Client: The target is a type II toxin-antitoxin system RelE/ParE family toxin from unclassified Zunongwangia.

Target sequence: MAFKILITTEAKVDIAEGVEWYEDKSAGLGEKFLQDLDLQLNYISRFPEHFQTRDTGFREIGLDKFPYVIVYVFKSNNVIILAVFNTYQDPTKKP

Starting nanobody, numbered sequentially along the chain: QVQLQESGGGLVQAGGSLRLSCAGSGRFDGILILAWFRQAPGKEREFVSSIRRSGVSAVYRDSVKGRFTIARDNAANAVYLQMNSLKPEDTAVYYCAAYDPRLRKSYWGQGTQVTVSS

Predicted complex (target, then binder):
């Protein structure tokens, strides 16, 4: 059973910025970033509770080939994507 | 290293309003997300609302959309939850939370009781 993915406005901006950044580095790299992201979104749509932190509440899944994590919550059979965070970046100083 | 303290809970009749406050202290430089969760007796803790520390959009569970409003004051390291049109099913202990994705760590307050009588 696959659960519905709801991507917040801020997470959509995160994704768009990541695509743009990688595409600026090399043509086609933005598409590879999206492919990795889509793979992880598909996984958590099927297994949203697999990745649980010890403090319970917020969940993360990392991308395979890129230094990003997807931060989400699972509620009422929906997966809500709160952020797509670059692990080398200070989250409070993002433009 | 982050400490959170909730206040503003209490007993209120159905249809009433409460405003919860969460005061934060300590180092917030890694915190990305501020949130409210709640837990009713015998139930699992559930997400209520969240807001990014840098952003404009708030997220709400469907059952509270249009009734609850989250707000933040980054200079004070504070988050608020305005709760309107309260229902008995909103009765729970409400927890303030802050999440650091780099450390994969959540910080929680001790909770404030909200009781909505019919």
């Amino acid at each position: 059973m696959a659960f519905k993915i709801l991507i917040t406005t801020e997470a959509k901006v995160d994704i768009a910025e990541g695509v743009e950044w990688y595409e600026d580095k090399s043509a086609g790299l933005g598409e590879k970033f999206l492919q990795d992201l889509d793979l992880q979104l598909n996984y958590i749509s099927r297994f949203p509770e697999h990745f649980q932190t010890r403090d319970t509440g917020f969940r993360e899944i990392g991308l395979d080939k890129f230094p990003y994590v997807i931060v989400y919550v699972f509620k009422s059979n929906n997966v809500i994507i709160l952020a797509v965070f670059n692990t080398y970046q200070d989250p409070t100083k993002k433009p | 290293q982050v400490q959170l303290q909730e206040s503003g809970g209490g007993l209120v009749q159905a249809g009433g309003s409460l405003r919860l406050s969460c005061a934060g202290s300590g180092r917030f430089d890694g915190i990305l997300i501020l949130a409210w969760f709640r837990q009713a007796p015998g139930k699992e803790r559930e997400f209520v609302s969240s807001i990014r520390r840098s952003g404009v959009s708030a997220v709400y569970r469907d059952s509270v959309k249009g009734r609850f409003t989250i707000a933040r004051d980054n200079a004070a390291n504070a988050v608020y939850l305005q709760m309107n049109s309260l229902k008995p099913e909103d009765t729970a202990v409400y927890y303030c939370a802050a999440y650091d994705p780099r450390l994969r760590k959540s910080y929680w307050g001790q909770g404030t009781q909200v009781t909505v009588s019919s």

Consultant: Every structure and outcome here is a computational prediction rather than a laboratory measurement.

Client: True or false: the R53→W mutant is predicted to bind better than the starting design, our first reference.

Consultant: False, it is predicted to underperform. The binder's R53, in CDR2, only grazes target T92, and tryptophan finds no lasting contact. So faint a contact does little to explain the decline.

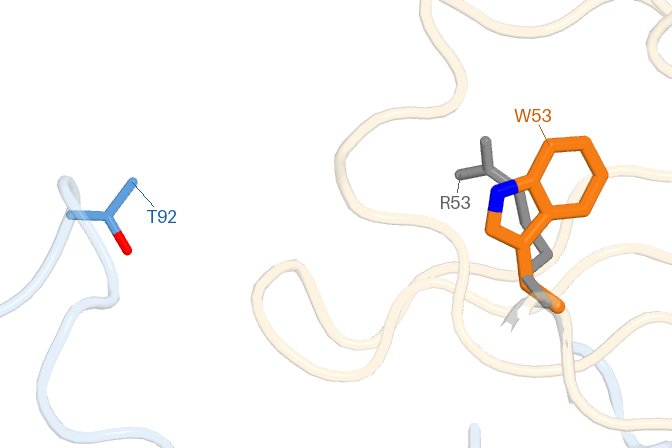
R53→W beside target T92, with the old side chain in gray, the new one in orange and the target in blue. In every panel, a dashed line is a polar contact in that particular model; the description keeps to bonds found in a majority of the models.

Client: Does V56→D + S57→R hurt or help predicted binding?

Consultant: It hurts. Both CDR2 residues lose their hydrogen bonds to target E10, although the new arginine rests against target T9 and E10. Aspartate may be unwelcome near a glutamate of like charge, but the pair leaves the blame undivided.

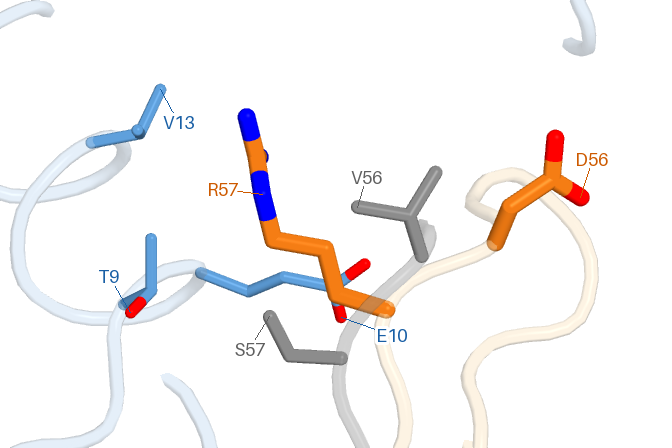
V56→D + S57→R with target T9, E10 and V13.

Client: How would you characterise the outcome of I33→Y + Y99→I?

Consultant: Greatly impaired binding is predicted. In the reference, I33 of CDR1 lies against target F58 and L82, while Y99 of CDR3 meets target F58, E60 and V71 and hydrogen-bonds to E60. The mutant cannot be placed reliably, so a poor fit to this largely hydrophobic patch is only an inference.

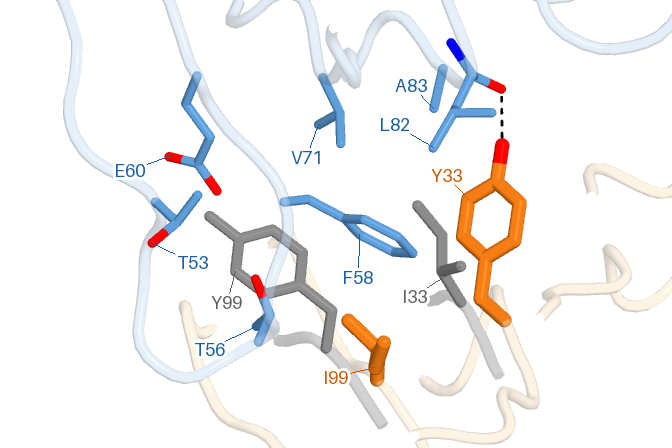
I33→Y + Y99→I with target residues including F58, E60, V71 and L82.

Client: Is it true that R52→S + S106→Y would outperform the reference?

Consultant: No, it is expected to bind far worse, and its pose is uncertain. R52 in CDR2 forms a salt bridge with target D14 and a hydrogen bond to the backbone of target L82, and serine lacks its charge and reach. Tyrosine also adds bulk in CDR3, where S106 skims target D55 and F58. Either could be responsible.

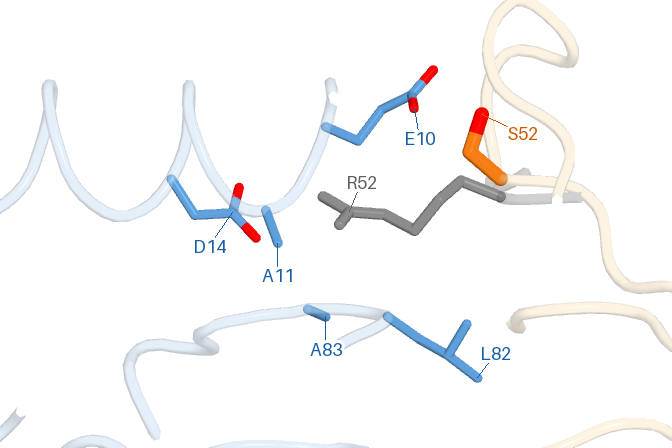
R52→S laid onto the reference pose, with target E10, D14, L82 and A83.

Client: Say whether S106→D alone hurts or helps.

Consultant: It hurts predicted binding badly, leaving no dependable pose. Since the binder's S106 sits near target D55, repulsion between two aspartates is a plausible cause.

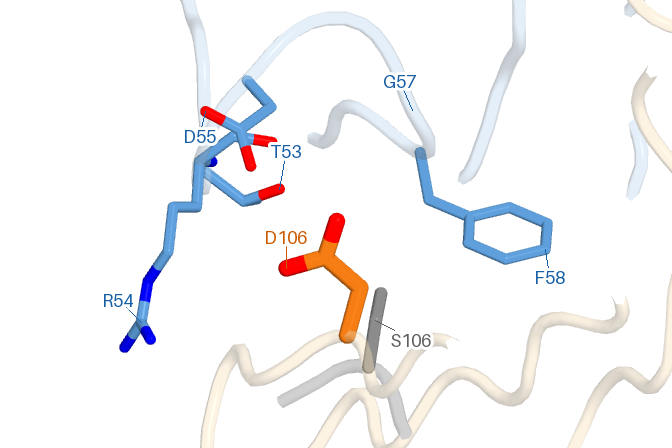
S106→D with target D55, G57 and F58.

Client: What is the outcome of S54→R + S106→Q?

Consultant: Improved predicted binding, so this becomes the reference. Both serines made only marginal contact. Now R54 in CDR2 lies against target T92 and hydrogen-bonds to its backbone, while Q106 meets target T56 and F58 and hydrogen-bonds to the F58 backbone. Longer polar side chains seem to span gaps that serine cannot, though neither mutation can take sole credit.

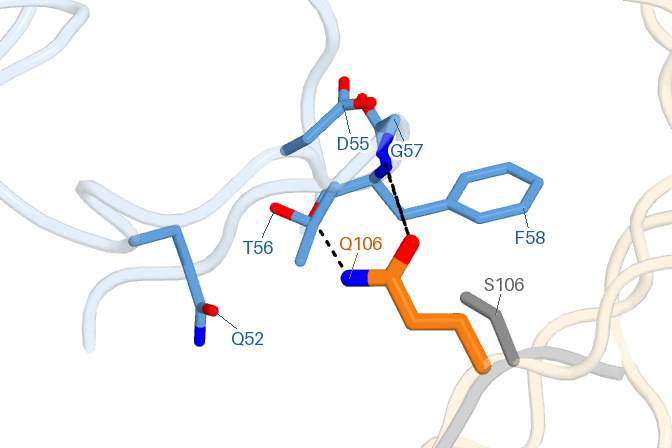
S106→Q with target D55, T56, G57 and F58.

Client: True or false: S57→I would beat that reference.

Consultant: True, it is predicted to bind better, and it carries forward. The binder trades a backbone hydrogen bond to target E10 for packing against target T9 and E10, and its R52 gains a salt bridge with E10. The carbon portions of these polar target residues probably offer isoleucine a useful surface.

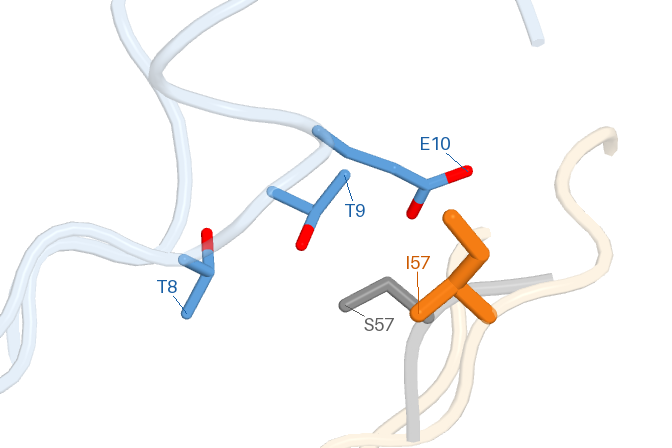
S57→I with target T8, T9 and E10.

Client: Does R52→G + R104→W help or hurt?

Consultant: It hurts severely in the prediction. The binder gives up the arginine that pairs with target E10 and D14, and the CDR3 arginine that pairs with target E60. No trustworthy pose emerges, but leaving those acids without partners is a likely cost.

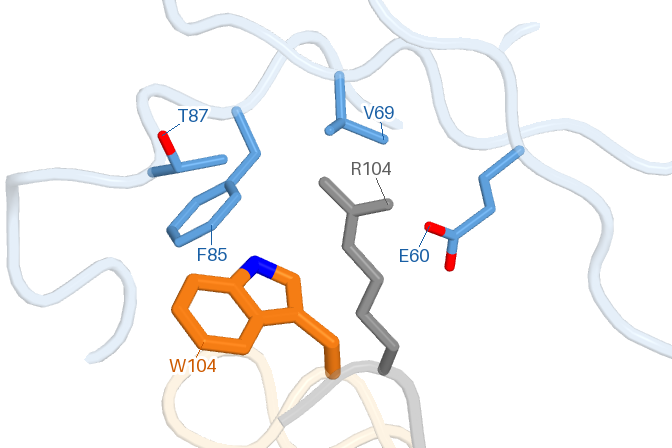
R104→W laid onto the reference pose, with target E60, V69, F85 and T87.

Client: Characterise the outcome of R53→Q + R102→T.

Consultant: Predicted binding is essentially unchanged, and the reference stays. The binder's R53 was only brushing target T92. R102 in CDR3 hydrogen-bonds to the backbone of target T87 and Q89, whereas threonine makes just glancing contacts. Apparently these two arginines are dispensable.

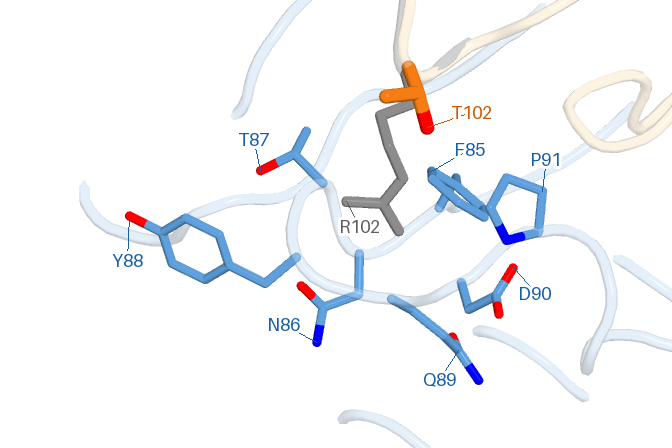
R102→T with target F85, T87, Q89 and P91.

Client: Would R104→T outperform the reference?

Consultant: No, weaker binding is predicted. The binder's R104 lies along target E60 and forms a salt bridge with it, while the short, neutral threonine holds no steady contact. This single mutation suggests that the charge pair matters.

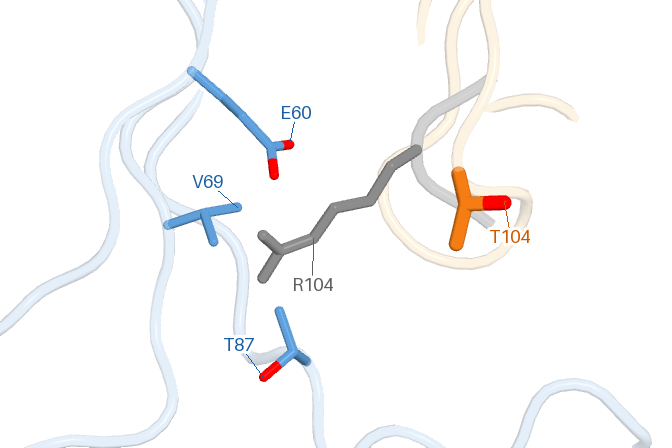
R104→T with target E60, V69 and T87.

Client: Say whether R54→S + Q106→S hurts or helps.

Consultant: It hurts modelled binding greatly. Restoring both serines removes the hydrogen bonds to the target backbone at T92 and F58. The binder's S54 bonds to target E10 instead, evidently without compensating. This supports the longer pair but still does not separate their contributions.

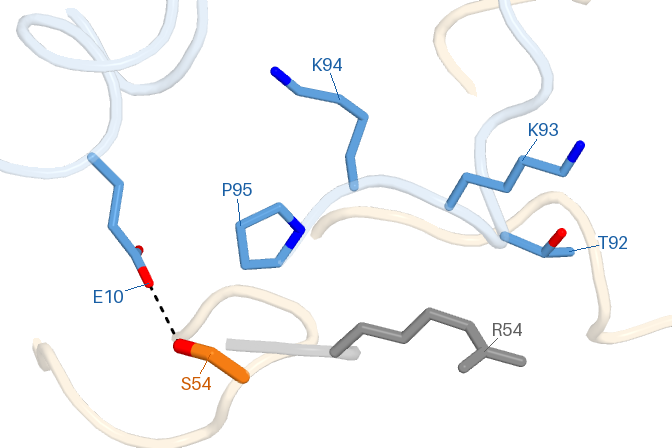
R54→S with target E10, T92, K93 and P95.

Client: How does D29→I + Y99→T fare?

Consultant: Its predicted binding is heavily impaired, with no reliable placement on the target. In the reference, D29 of CDR1 makes a backbone hydrogen bond to target T92. Threonine is probably too short to replace the binder's Y99 across target F58, E60 and V71, though the CDR1 mutation may contribute too.

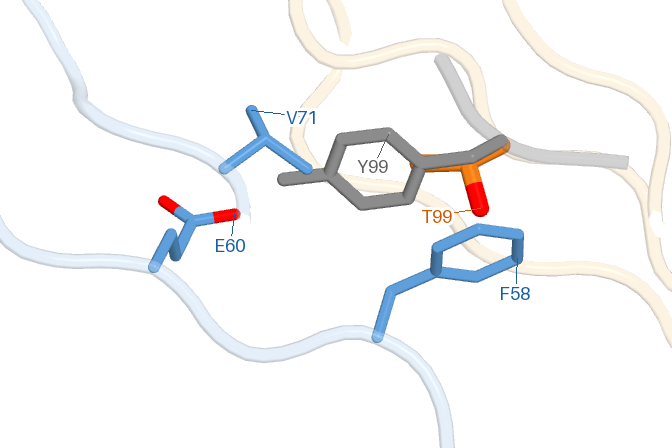
Y99→T laid onto the reference pose, with target F58, E60 and V71.

Client: True or false: I31→A would outperform the reference.

Consultant: False, it is expected to bind less well. I31 in CDR1 hardly reaches target T92, and alanine has no stable contact. However, the binder's D29 and R54 also lose hydrogen bonds to T92, and its L32 shifts from target P91 to F85. Isoleucine may help hold the loop in shape.

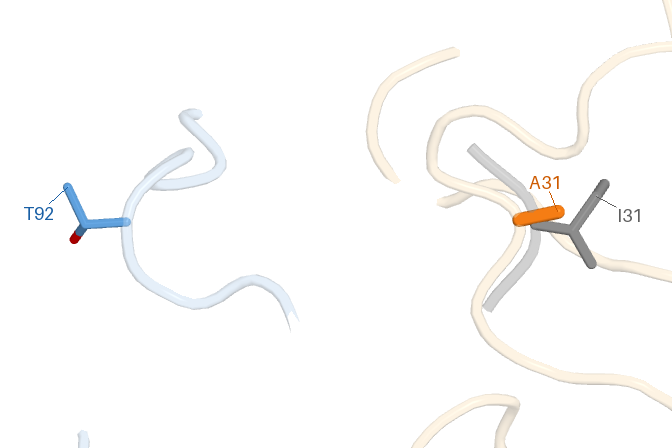
I31→A with target T92.

Client: Does A58→G + P101→A hurt or help?

Consultant: It helps predicted binding, and both mutations join the reference. In CDR3, P101 rested on target F85, while alanine meets both F85 and P91. The binder's Y99 also reaches F85, and its framework E44 gains a salt bridge with target K75. Position 58 in CDR2 has no steady contact before or after. Added backbone freedom may let the loops settle, but either mutation could supply it.

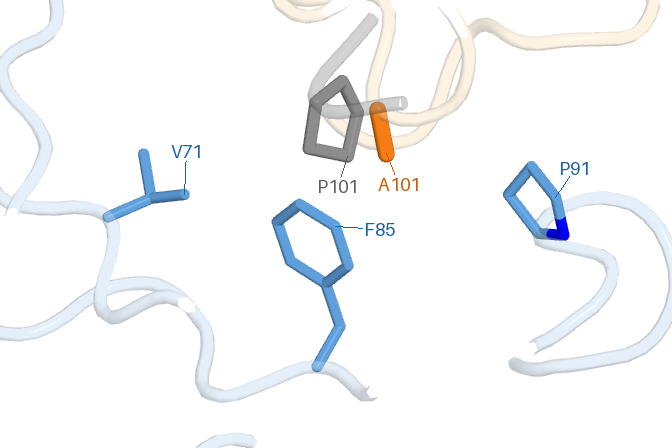
P101→A with target V71, F85 and P91.

Client: Characterise the outcome of Y99→L.

Consultant: Impaired binding is predicted. Leucine keeps the contacts with target F58 and V71 but loses those with F85 and E60, including the hydrogen bond. Hydrophobicity alone seems insufficient where tyrosine offers both a broad ring and a hydroxyl.

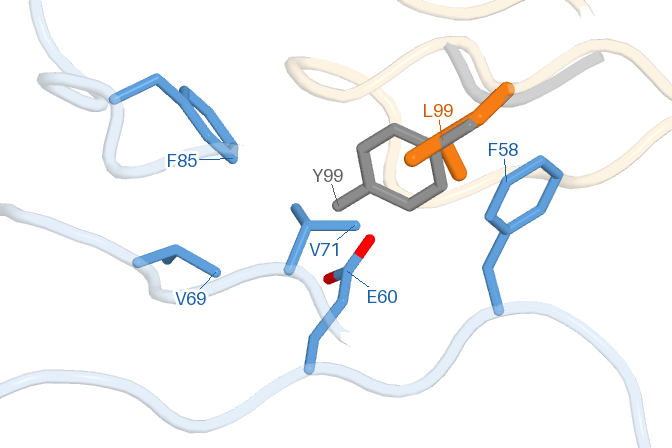
Y99→L with target F58, E60, V71 and F85.

Client: Would I57→Y + Q106→W beat the reference?

Consultant: No, its computed binding is far worse. Tyrosine keeps contact with target T9 but not E10, and tryptophan lies against target F58 without glutamine's hydrogen bond to the backbone. The large rings may fit poorly, though their separate costs are unknown.

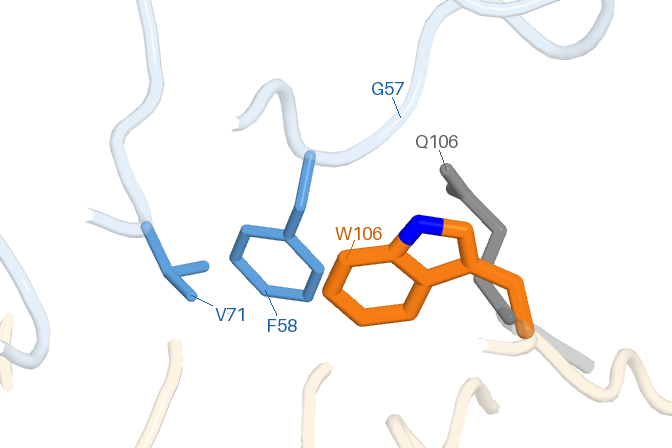
Q106→W with target G57, F58 and V71.

Client: Say whether D29→N hurts or helps.

Consultant: Neither, according to the prediction, so D29 stays. In this reference it only skims target T92, and asparagine likewise brushes target D90 and T92. The negative charge appears to matter little at this edge.

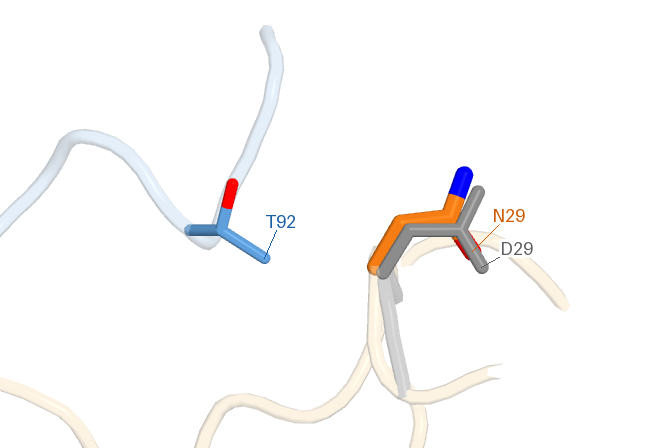
D29→N with target T92.

Client: What is the outcome of I57→L?

Consultant: Expected binding is about the same, and the reference keeps isoleucine. Leucine still rests on target T9, although no longer on E10. Either aliphatic side chain seems to serve.

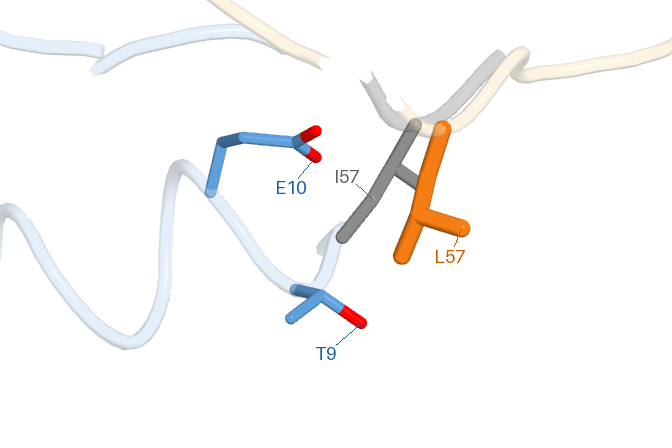
I57→L with target T9 and E10.

Client: True or false: V56→K + A98→L would outperform the reference.

Consultant: False, the two are predicted to tie, so neither mutation is kept. Before and after, position 56 in CDR2 only grazes target E10, and position 98 in CDR3 only grazes target F58. The lysine forms no salt bridge despite the nearby acid.

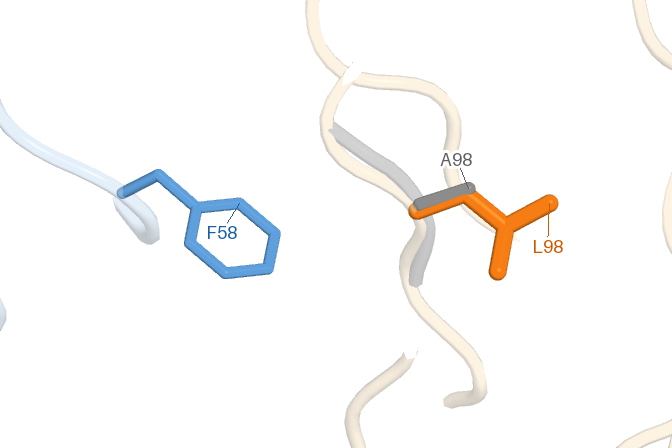
A98→L with target F58.

Client: Which design is best overall?

Consultant: The one carrying S54→R + S57→I + A58→G + P101→A + S106→Q. It is predicted to bind far better than the start, with a confidently modelled interface.

Final sequence: QVQLQESGGGLVQAGGSLRLSCAGSGRFDGILILAWFRQAPGKEREFVSSIRRRGVIGVYRDSVKGRFTIARDNAANAVYLQMNSLKPEDTAVYYCAAYDARLRKQYWGQGTQVTVSS

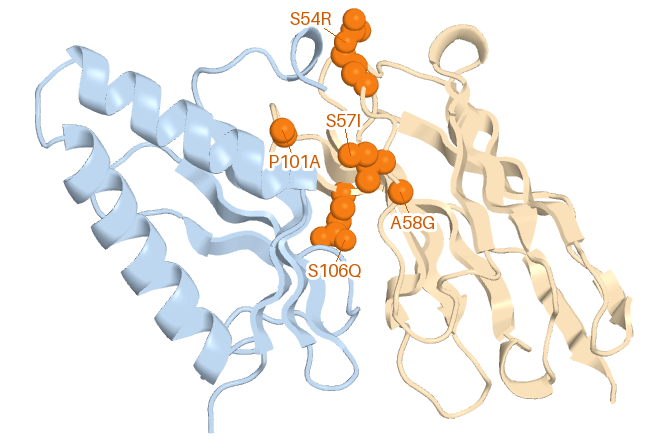
The final complex, with the target in pale blue, the binder in pale orange and the side chains that differ from the start as orange spheres.

Client: What does this target want from a binder?

Consultant: The predictions favor hydrophobic cover over target F58, V71, V73, L82 and F85, supplied by binder residues including I33, F37, F47 and Y99. Target E60 is best served by the binder's tyrosine at 99 and arginine at 104. The binder's R52, paired with target D14, also looks important, although it is only ever replaced alongside another mutation.

Around that core, they favor the binder's R54 and Q106 together, reaching the target backbone, an aliphatic residue at 57, and the small pair G58 and A101. I31 is worth keeping, probably for loop support.

They argue against shortening the binder's Y99 or R104, placing aspartate at 106 near target D55, or putting tryptophan at 53. Paired mutants also cast doubt on aromatic rings at binder positions 33, 57 and 106, and on an acid at 56 beside target E10.